A nanobody against a LexA DNA-binding domain protein

The surface this nanobody covers is mostly helical, a mix of greasy and charged side chains bordered by loops. It belongs to a LexA repressor DNA-binding domain-containing protein from Comamonadaceae. All structures and binding outcomes here come from computation, not measurement.

Target sequence: MRAPSERSLQVLAFMREFLAENDQLPPACVIAKHFGWASANAAQEHINSLRGHGLVETNACGKLRFVRATPNATE

Starting nanobody: QVQLVESGGGVVQAGGSLRLSCAASGSGYRILSMAWYRQAPGNVRRLVAAIFVVDGKTNYEDSVRGRFTISRDNAENTVSLQMNSLKPEDTAIYYCNVFAWNDQNFAIEDSWGQGTQVTVSS

Predicted complex (target, then binder):
């Protein structure tokens, strides 16, 4: 498909801000709590969509990370 | 790519106020969030405040909560940081950040300003 859904992009933006504050991406349960969803499954579906678009990935330990190269603004 | 123009930095006495501004321009992008980060000498760049475009929710670093206010002007794609009750520990280079989706490239554009110095003297 083309672009991620608007809701998936909202999830991505939250994940970015959570990373900036906590030095790790949020697990599905934290995402669900933030958006007021009753189940972590709804958040996991968005995570899966973002993975399918090549925007996030899992490392060998199963933890989420962003795929893109993160620029340092002052490098 | 999103182009950012920062303004508003400077030198101010402790207890004073400053307002930083950052204007985002360009086309073909959907801005998802805008933020201010800061980097003190010898330290890593850290989030100060962020605002999500779709719902307007804000997030603040604990040390600035109640003193700094992030706001966004939808019509101008401008993000501002009102900094009140400034302390010497707020001294840093402040960077504007725009997190955007590029519909043409199917990619995230994570754009940063050049940085503006804020110095708080006692």
């Amino acid at each position: 498909m083309r672009a991620p859904s608007e809701r998936s992009l909202q999830v991505l933006a939250f994940m970015r801000e959570f990373l900036a504050e906590n030095d790790q991406l949020p697990p599905a349960c934290v995402i669900a709590k933030h958006f007021g969803w009753a189940s972590a499954n709804a958040a996991q579906e968005h995570i899966n969509s973002l993975r399918g678009h090549g925007l996030v990935e899992t490392n060998a330990c199963g933890k989420l990370r962003f795929v893109r190269a993160t620029p340092n603004a002052t490098e | 790519q999103v182009q950012l123009v920062e303004s508003g930095g400077g030198v101010v006495q402790a207890g004073g106020s400053l307002r930083l501004s950052c204007a985002a321009s360009g086309s073909g992008y959907r801005i998802l969030s805008m933020a201010w980060y800061r980097q003190a000498p010898g330290n890593v760049r850290r989030l100060v405040a962020a605002i999500f475009v779709v719902d307007g929710k804000t997030n603040y670093e604990d040390s600035v909560r109640g003193r700094f206010t992030i706001s966004r002007d939808n019509a101008e794609n401008t993000v501002s940081l009102q900094m009140n009750s400034l302390k010497p520990e707020d001294t840093a280079i402040y960077y504007c950040n725009v997190f955007a989706w590029n519909d043409q490239n199917f990619a995230i554009e994570d754009s940063w300003g050049q940085g503006t110095q804020v110095t708080v003297s006692s």

Numbering is sequential along each chain, not by an antibody scheme. Every mutation is in the nanobody, and each trial is compared with the working design, the best so far.

Trial 1. Problem: What follows from F to Y at both position 52 in CDR2 and position 99 in CDR3? Solution: Predicted affinity is lower, and the pair is dropped. Binder F52 rests on target A13, F14 and E17, and binder F99 on target L12, A13 and R16. Either added hydroxyl may suit these partly greasy sites poorly, but the variant has no reliable placement to inspect.

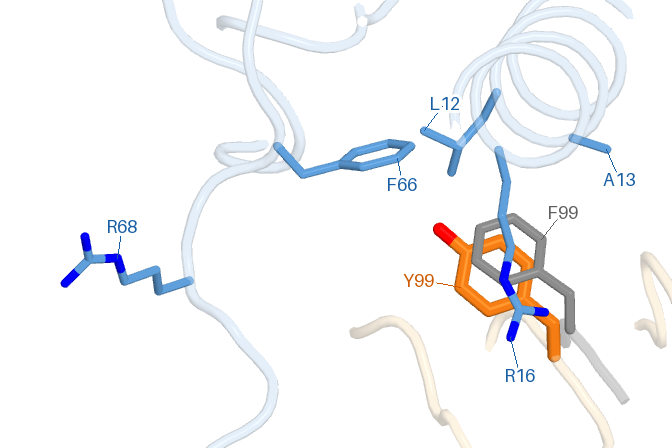
F to Y at position 99 near target L12, A13 and R16, with the old side chain gray, the new one orange and target residues blue. Throughout, dashed lines are the polar contacts of just the one model drawn; the text follows the consensus of the predictions, so the two can differ.

Trial 2. Problem: How about L to A at position 32 in CDR1, with W to F at position 101 in CDR3? Solution: The pair comes out behind in the prediction. Binder L32 touches target L9, while binder W101 spans target A3, P4, L9 and L55. Shrinking both may leave too little hydrophobic contact, though the new binding geometry is uncertain.

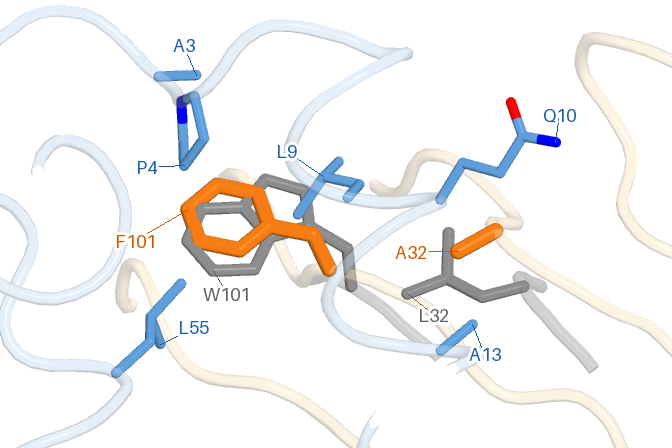
W to F at position 101 and L to A at position 32, near target P4, L9 and L55.

Trial 3. Problem: What does F to R at position 52 do? Solution: Predicted affinity is higher, and the mutation is kept. Arginine retains contact with target A13, gives up F14 and E17, and hydrogen-bonds to H34. Its long stem and polar tip plausibly suit this mixed site. Elsewhere some contacts fade, while binder L32, F99 and I108 gain target L12, F66 and L55, respectively.

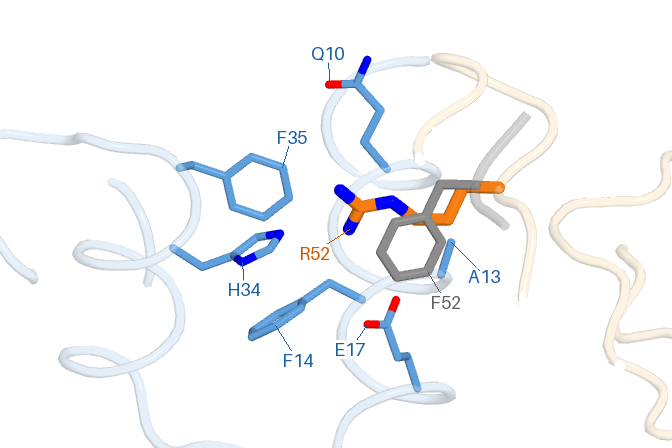
F to R at position 52, with target A13, F14, E17 and H34.

Trial 4. Problem: What is the effect of N to L at position 59 in CDR2? Solution: It is predicted to be harmful and is set aside. Asparagine hydrogen-bonds to target E17 and E21, whereas leucine can only lean against them, probably leaving the acids short of a polar partner. Binder Y37 also loses its hydrogen bond to target R16.

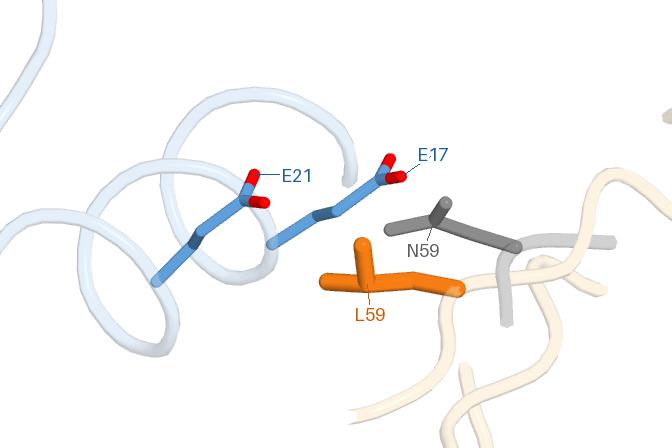
N to L at position 59, beside target E17 and E21.

Trial 5. Problem: How does F to L at position 106 in CDR3 fare? Solution: It comes out behind in the prediction, so phenylalanine stays. Both side chains touch target M1, and the contacts do not explain the difference.

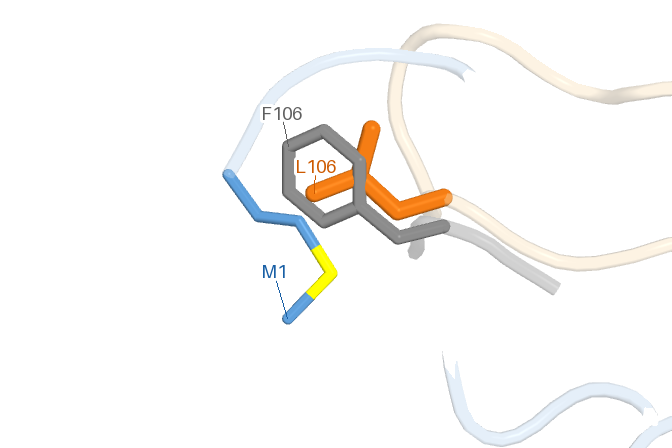
F to L at position 106, next to target M1.

Trial 6. Problem: And F to R at position 106? Solution: Predicted affinity is far lower. Phenylalanine lies against target M1, but the arginine variant cannot be placed with confidence. Since leucine also trails, the aromatic ring itself may matter, perhaps by shaping the loop.

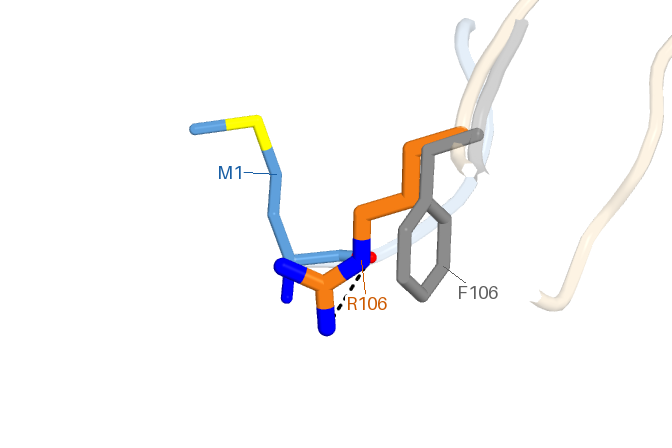
F to R at position 106, near target M1.

Trial 7. Problem: What comes of W to Y at position 101? Solution: The mutation is predicted to be helpful and joins the working design. Tryptophan at this stage touches target A3, P4 and L55; tyrosine keeps P4 and L55 and trades A3 for L9. The smaller ring may settle better among these nonpolar side chains.

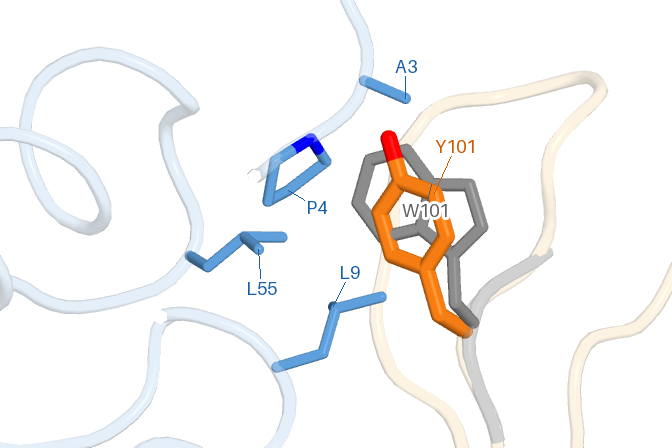
W to Y at position 101, among target A3, P4, L9 and L55.

Trial 8. Problem: What happens in CDR3 with F to K at position 106, A to K at position 107 and D to T at position 110? Solution: The trio comes out far behind in the prediction, with no dependable model of the complex. Binder F106 and A107 only graze the target, but binder D110 forms a salt bridge with target R16 that threonine cannot replace. That loss is one suspect, and the lysines are another.

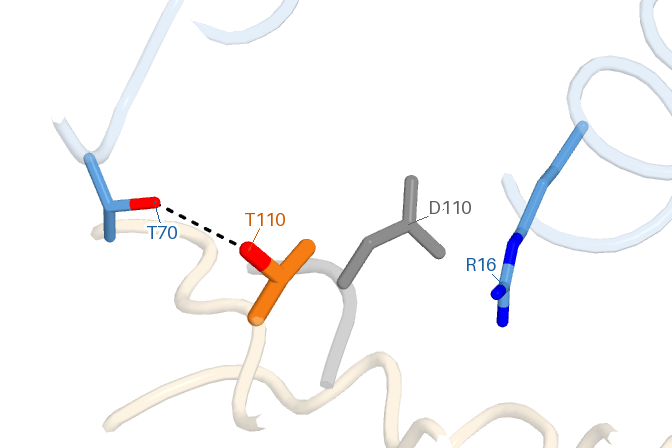
D to T at position 110, with target R16 and T70.

Trial 9. Problem: How does R to M at position 52 compare? Solution: Predicted affinity is lower, so arginine remains. Methionine lies along target A13, F14 and E17, as the original phenylalanine does, and lacks the hydrogen bond to H34. Both comparisons suggest that a polar tip is worth more here than packing alone.

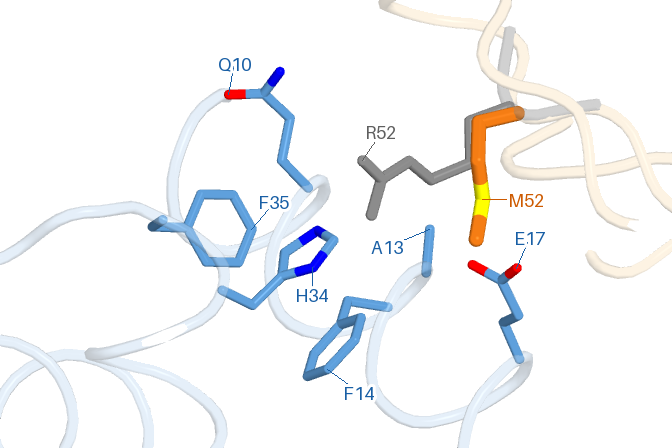
R to M at position 52, with target A13, F14, E17 and H34.

Trial 10. Problem: What about R to F at position 52, with N to D at position 97 and F to Y at position 99 in CDR3? Solution: The set is predicted to be very harmful, and its placement is unresolved. It removes the arginine that bonds to target H34, adds an acid near target R16, and puts a hydroxyl on the ring contacting target L12, A13, R16 and F66. Trial 3 implicates position 52, but the other mutations may contribute.

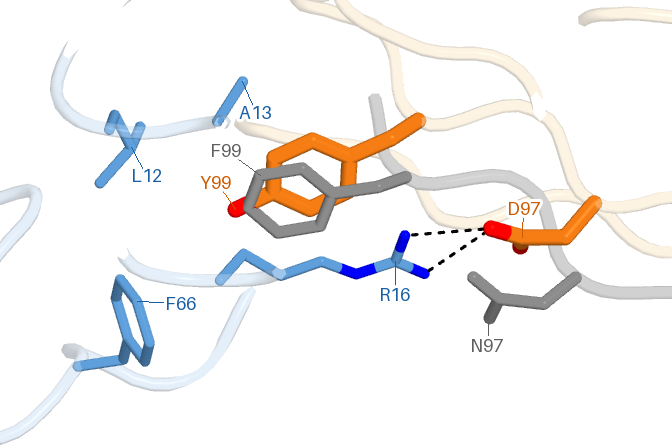
F to Y at position 99 and N to D at position 97, near target L12, R16 and F66.

Trial 11. Problem: What results from R to I at position 30 in CDR1, V to L at position 54 in CDR2 and A to W at position 107? Solution: Together they come out ahead in the prediction, and all are kept. Binder I30 still touches target L9 but forfeits a salt bridge to E6. Binder L54 adds target L9 to its Q10 contact. Binder W107 lies on target V67, R68 and A69, where alanine just brushes L55 and A69. Broader packing probably outweighs the lost bridge, though no single mutation can be credited.

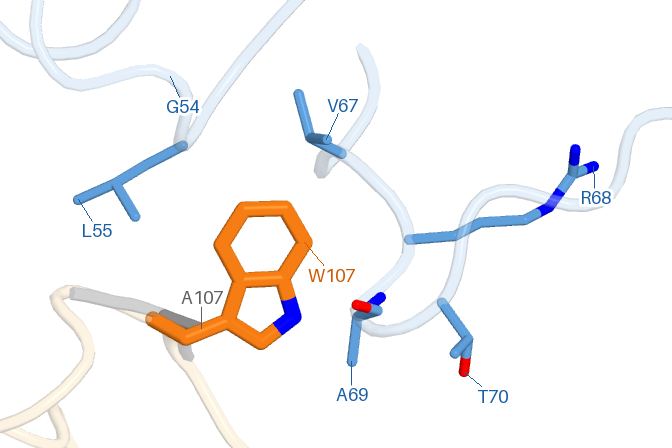
A to W at position 107, with target V67, R68 and A69.

Trial 12. Problem: What does I to G at position 108 in CDR3 do? Solution: Predicted affinity is much lower, and isoleucine stays. It nestles against target L55 and F66, while the glycine variant yields no trustworthy arrangement. Removing the side chain likely empties a hydrophobic site and loosens the loop.

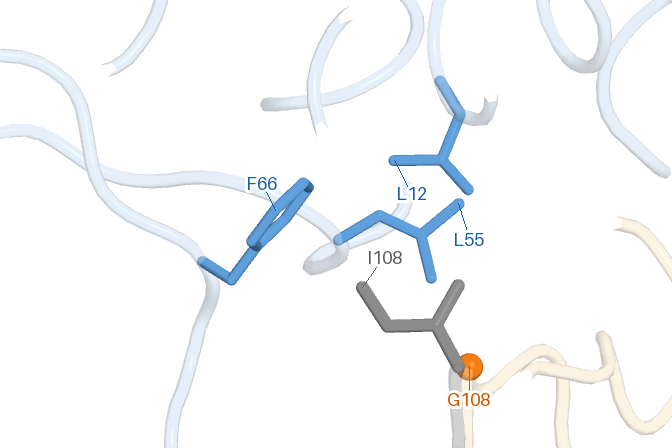
I to G at position 108, near target L12, L55 and F66.

Trial 13. Problem: How do I to F at position 30, L to H at position 54 and F to I at position 99 fare together? Solution: They come out far behind in the prediction. Binder I30 and L54 both cover target L9, and binder F99 reaches target L12, A13, R16 and F66. Altered shape or polarity could disturb either patch, but with the geometry uncertain, the cause stays open.

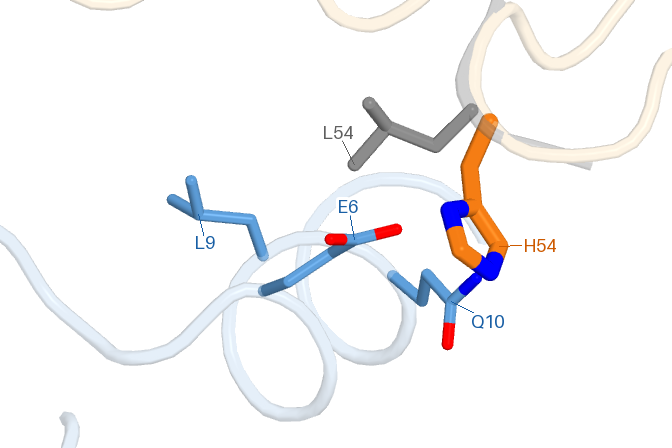
L to H at position 54, with the variant laid onto the earlier design's pose near target E6, L9 and Q10.

Trial 14. Problem: What follows from K to R at position 57 in CDR2, with I to L at position 108? Solution: Predicted affinity is higher, and both carry forward. Lysine has no lasting target contact, whereas binder R57 hydrogen-bonds to target H34. Binder L108 keeps target L55 and F66 and adds L12. Either gain could be responsible, even as binder W107 slips off target V67 and R68.

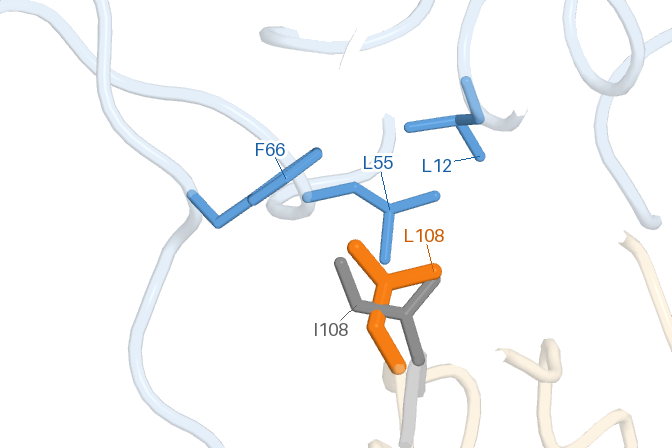
I to L at position 108, with target L12, L55 and F66.

Trial 15. Problem: What about R to D at position 57? Solution: It is predicted to be harmful, so arginine is retained. Aspartate scarcely reaches target H34 and loses the hydrogen bond, and binder R52 stops packing against that histidine too. Length and a hydrogen-bond donor both appear useful here.

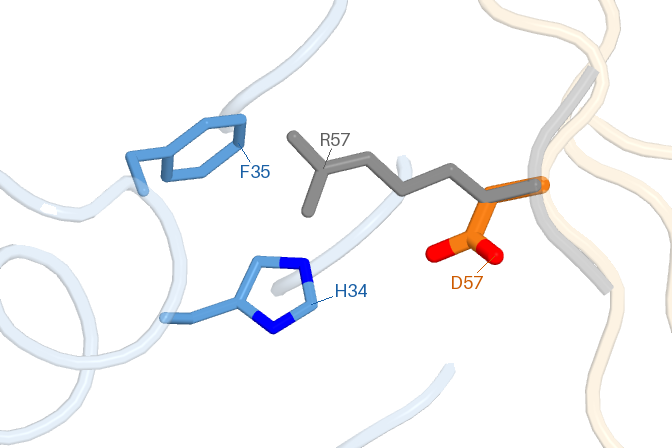
R to D at position 57, near target H34 and F35.

Trial 16. Problem: What comes of A to L at position 50 in CDR2, N to D at position 59 and F to K at position 106? Solution: Predicted affinity is far lower. Binder L50 presses on target E17, which alanine only skims, and binder K106 loosens contact with target M1. Binder D59 replaces hydrogen bonds to target E17 and E21 with a like charge beside them. Repulsion is a plausible cause, though it is not isolated.

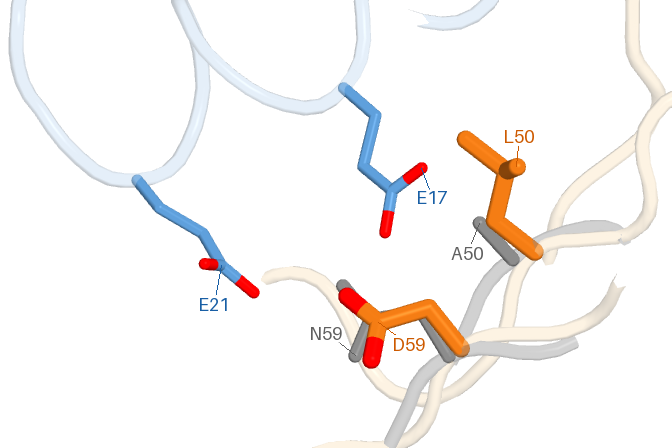
N to D at position 59 and A to L at position 50, beside target E17 and E21.

Trial 17. Problem: How does A to Q at position 50 fare? Solution: It comes out behind in the prediction, and alanine stays. Glutamine gains a hydrogen bond to target E17, but binder N59 loses its own. Binder L47 and R52 also lose packing on target E21 and H34, respectively. The larger side chain seems to crowd its neighbors.

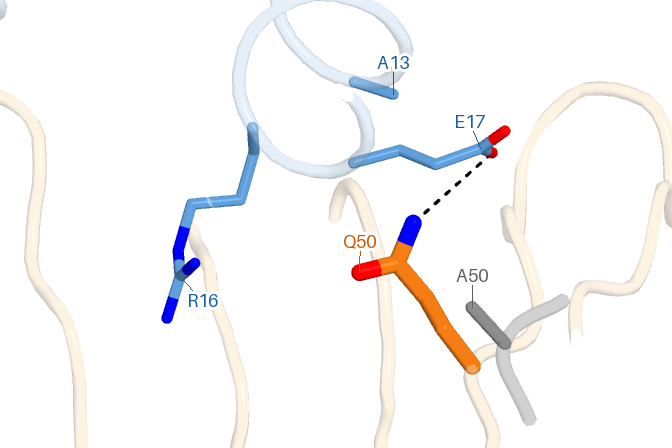
A to Q at position 50, with target A13, R16 and E17.

Trial 18. Problem: What is the effect of S to L at position 33 in CDR1? Solution: The mutation is predicted to be helpful and is adopted. Serine hardly meets target A13, while leucine packs against R16 and E17, probably filling space along their carbon stems. Binder N97 also gains a hydrogen bond to target R16.

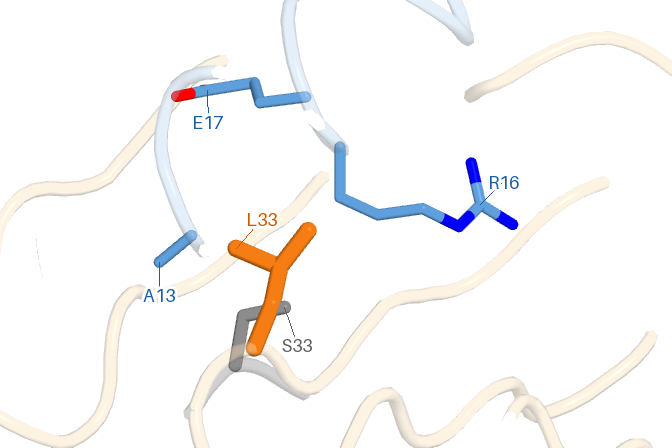
S to L at position 33, with target A13, R16 and E17.

Trial 19. Problem: What does N to R at position 59 do? Solution: It is predicted to be harmless, with affinity about unchanged, and asparagine stays. Arginine exchanges the hydrogen bonds to target E17 and E21 for packing on both and a salt bridge to E21. Unlike leucine or aspartate, either residue seems to give these acids a suitable partner.

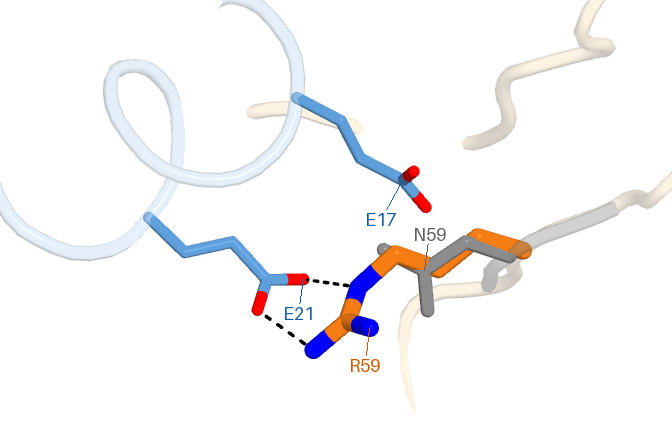
N to R at position 59, beside target E17 and E21.

The best design overall is the one from trial 18, with far higher predicted affinity than the start and a confidently modelled interface.

Final nanobody: QVQLVESGGGVVQAGGSLRLSCAASGSGYIILLMAWYRQAPGNVRRLVAAIRVLDGRTNYEDSVRGRFTISRDNAENTVSLQMNSLKPEDTAIYYCNVFAYNDQNFWLEDSWGQGTQVTVSS

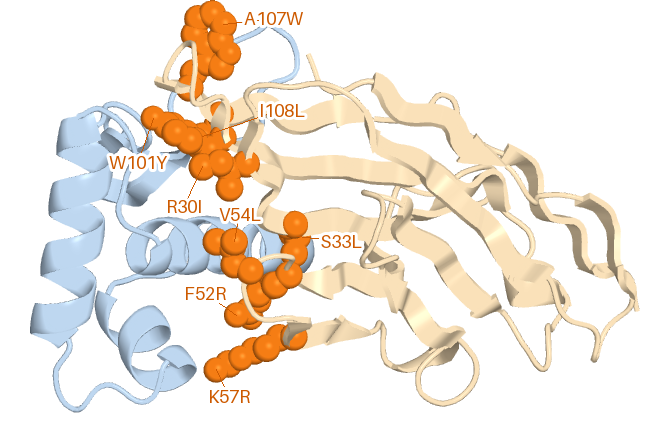
The final complex, with the target pale blue, the binder pale orange and side chains that differ from the start as orange spheres.

So what does this target want? The predictions favor hydrophobic cover over target P4, L9, L12, L55 and F66, supplied by binder I30, L32, L54, F99, Y101 and L108, with W107 on target A69 and T70. Tyrosine is preferred to tryptophan at binder position 101.

They also favor polar partners for the polar residues. Binder Y37, N97 and D110 bond to target R16, while binder L33 packs along it. Binder R52 and R57 hydrogen-bond to target H34, and R52 also forms a salt bridge with target E17 in the final model. Asparagine or arginine at binder position 59 suits target E17 and E21.

On the binder, the predictions argue against a purely nonpolar side chain at 52 or 59, aspartate at 57 and probably 59, added bulk at 50, glycine at 108, and leucine or arginine in place of F106.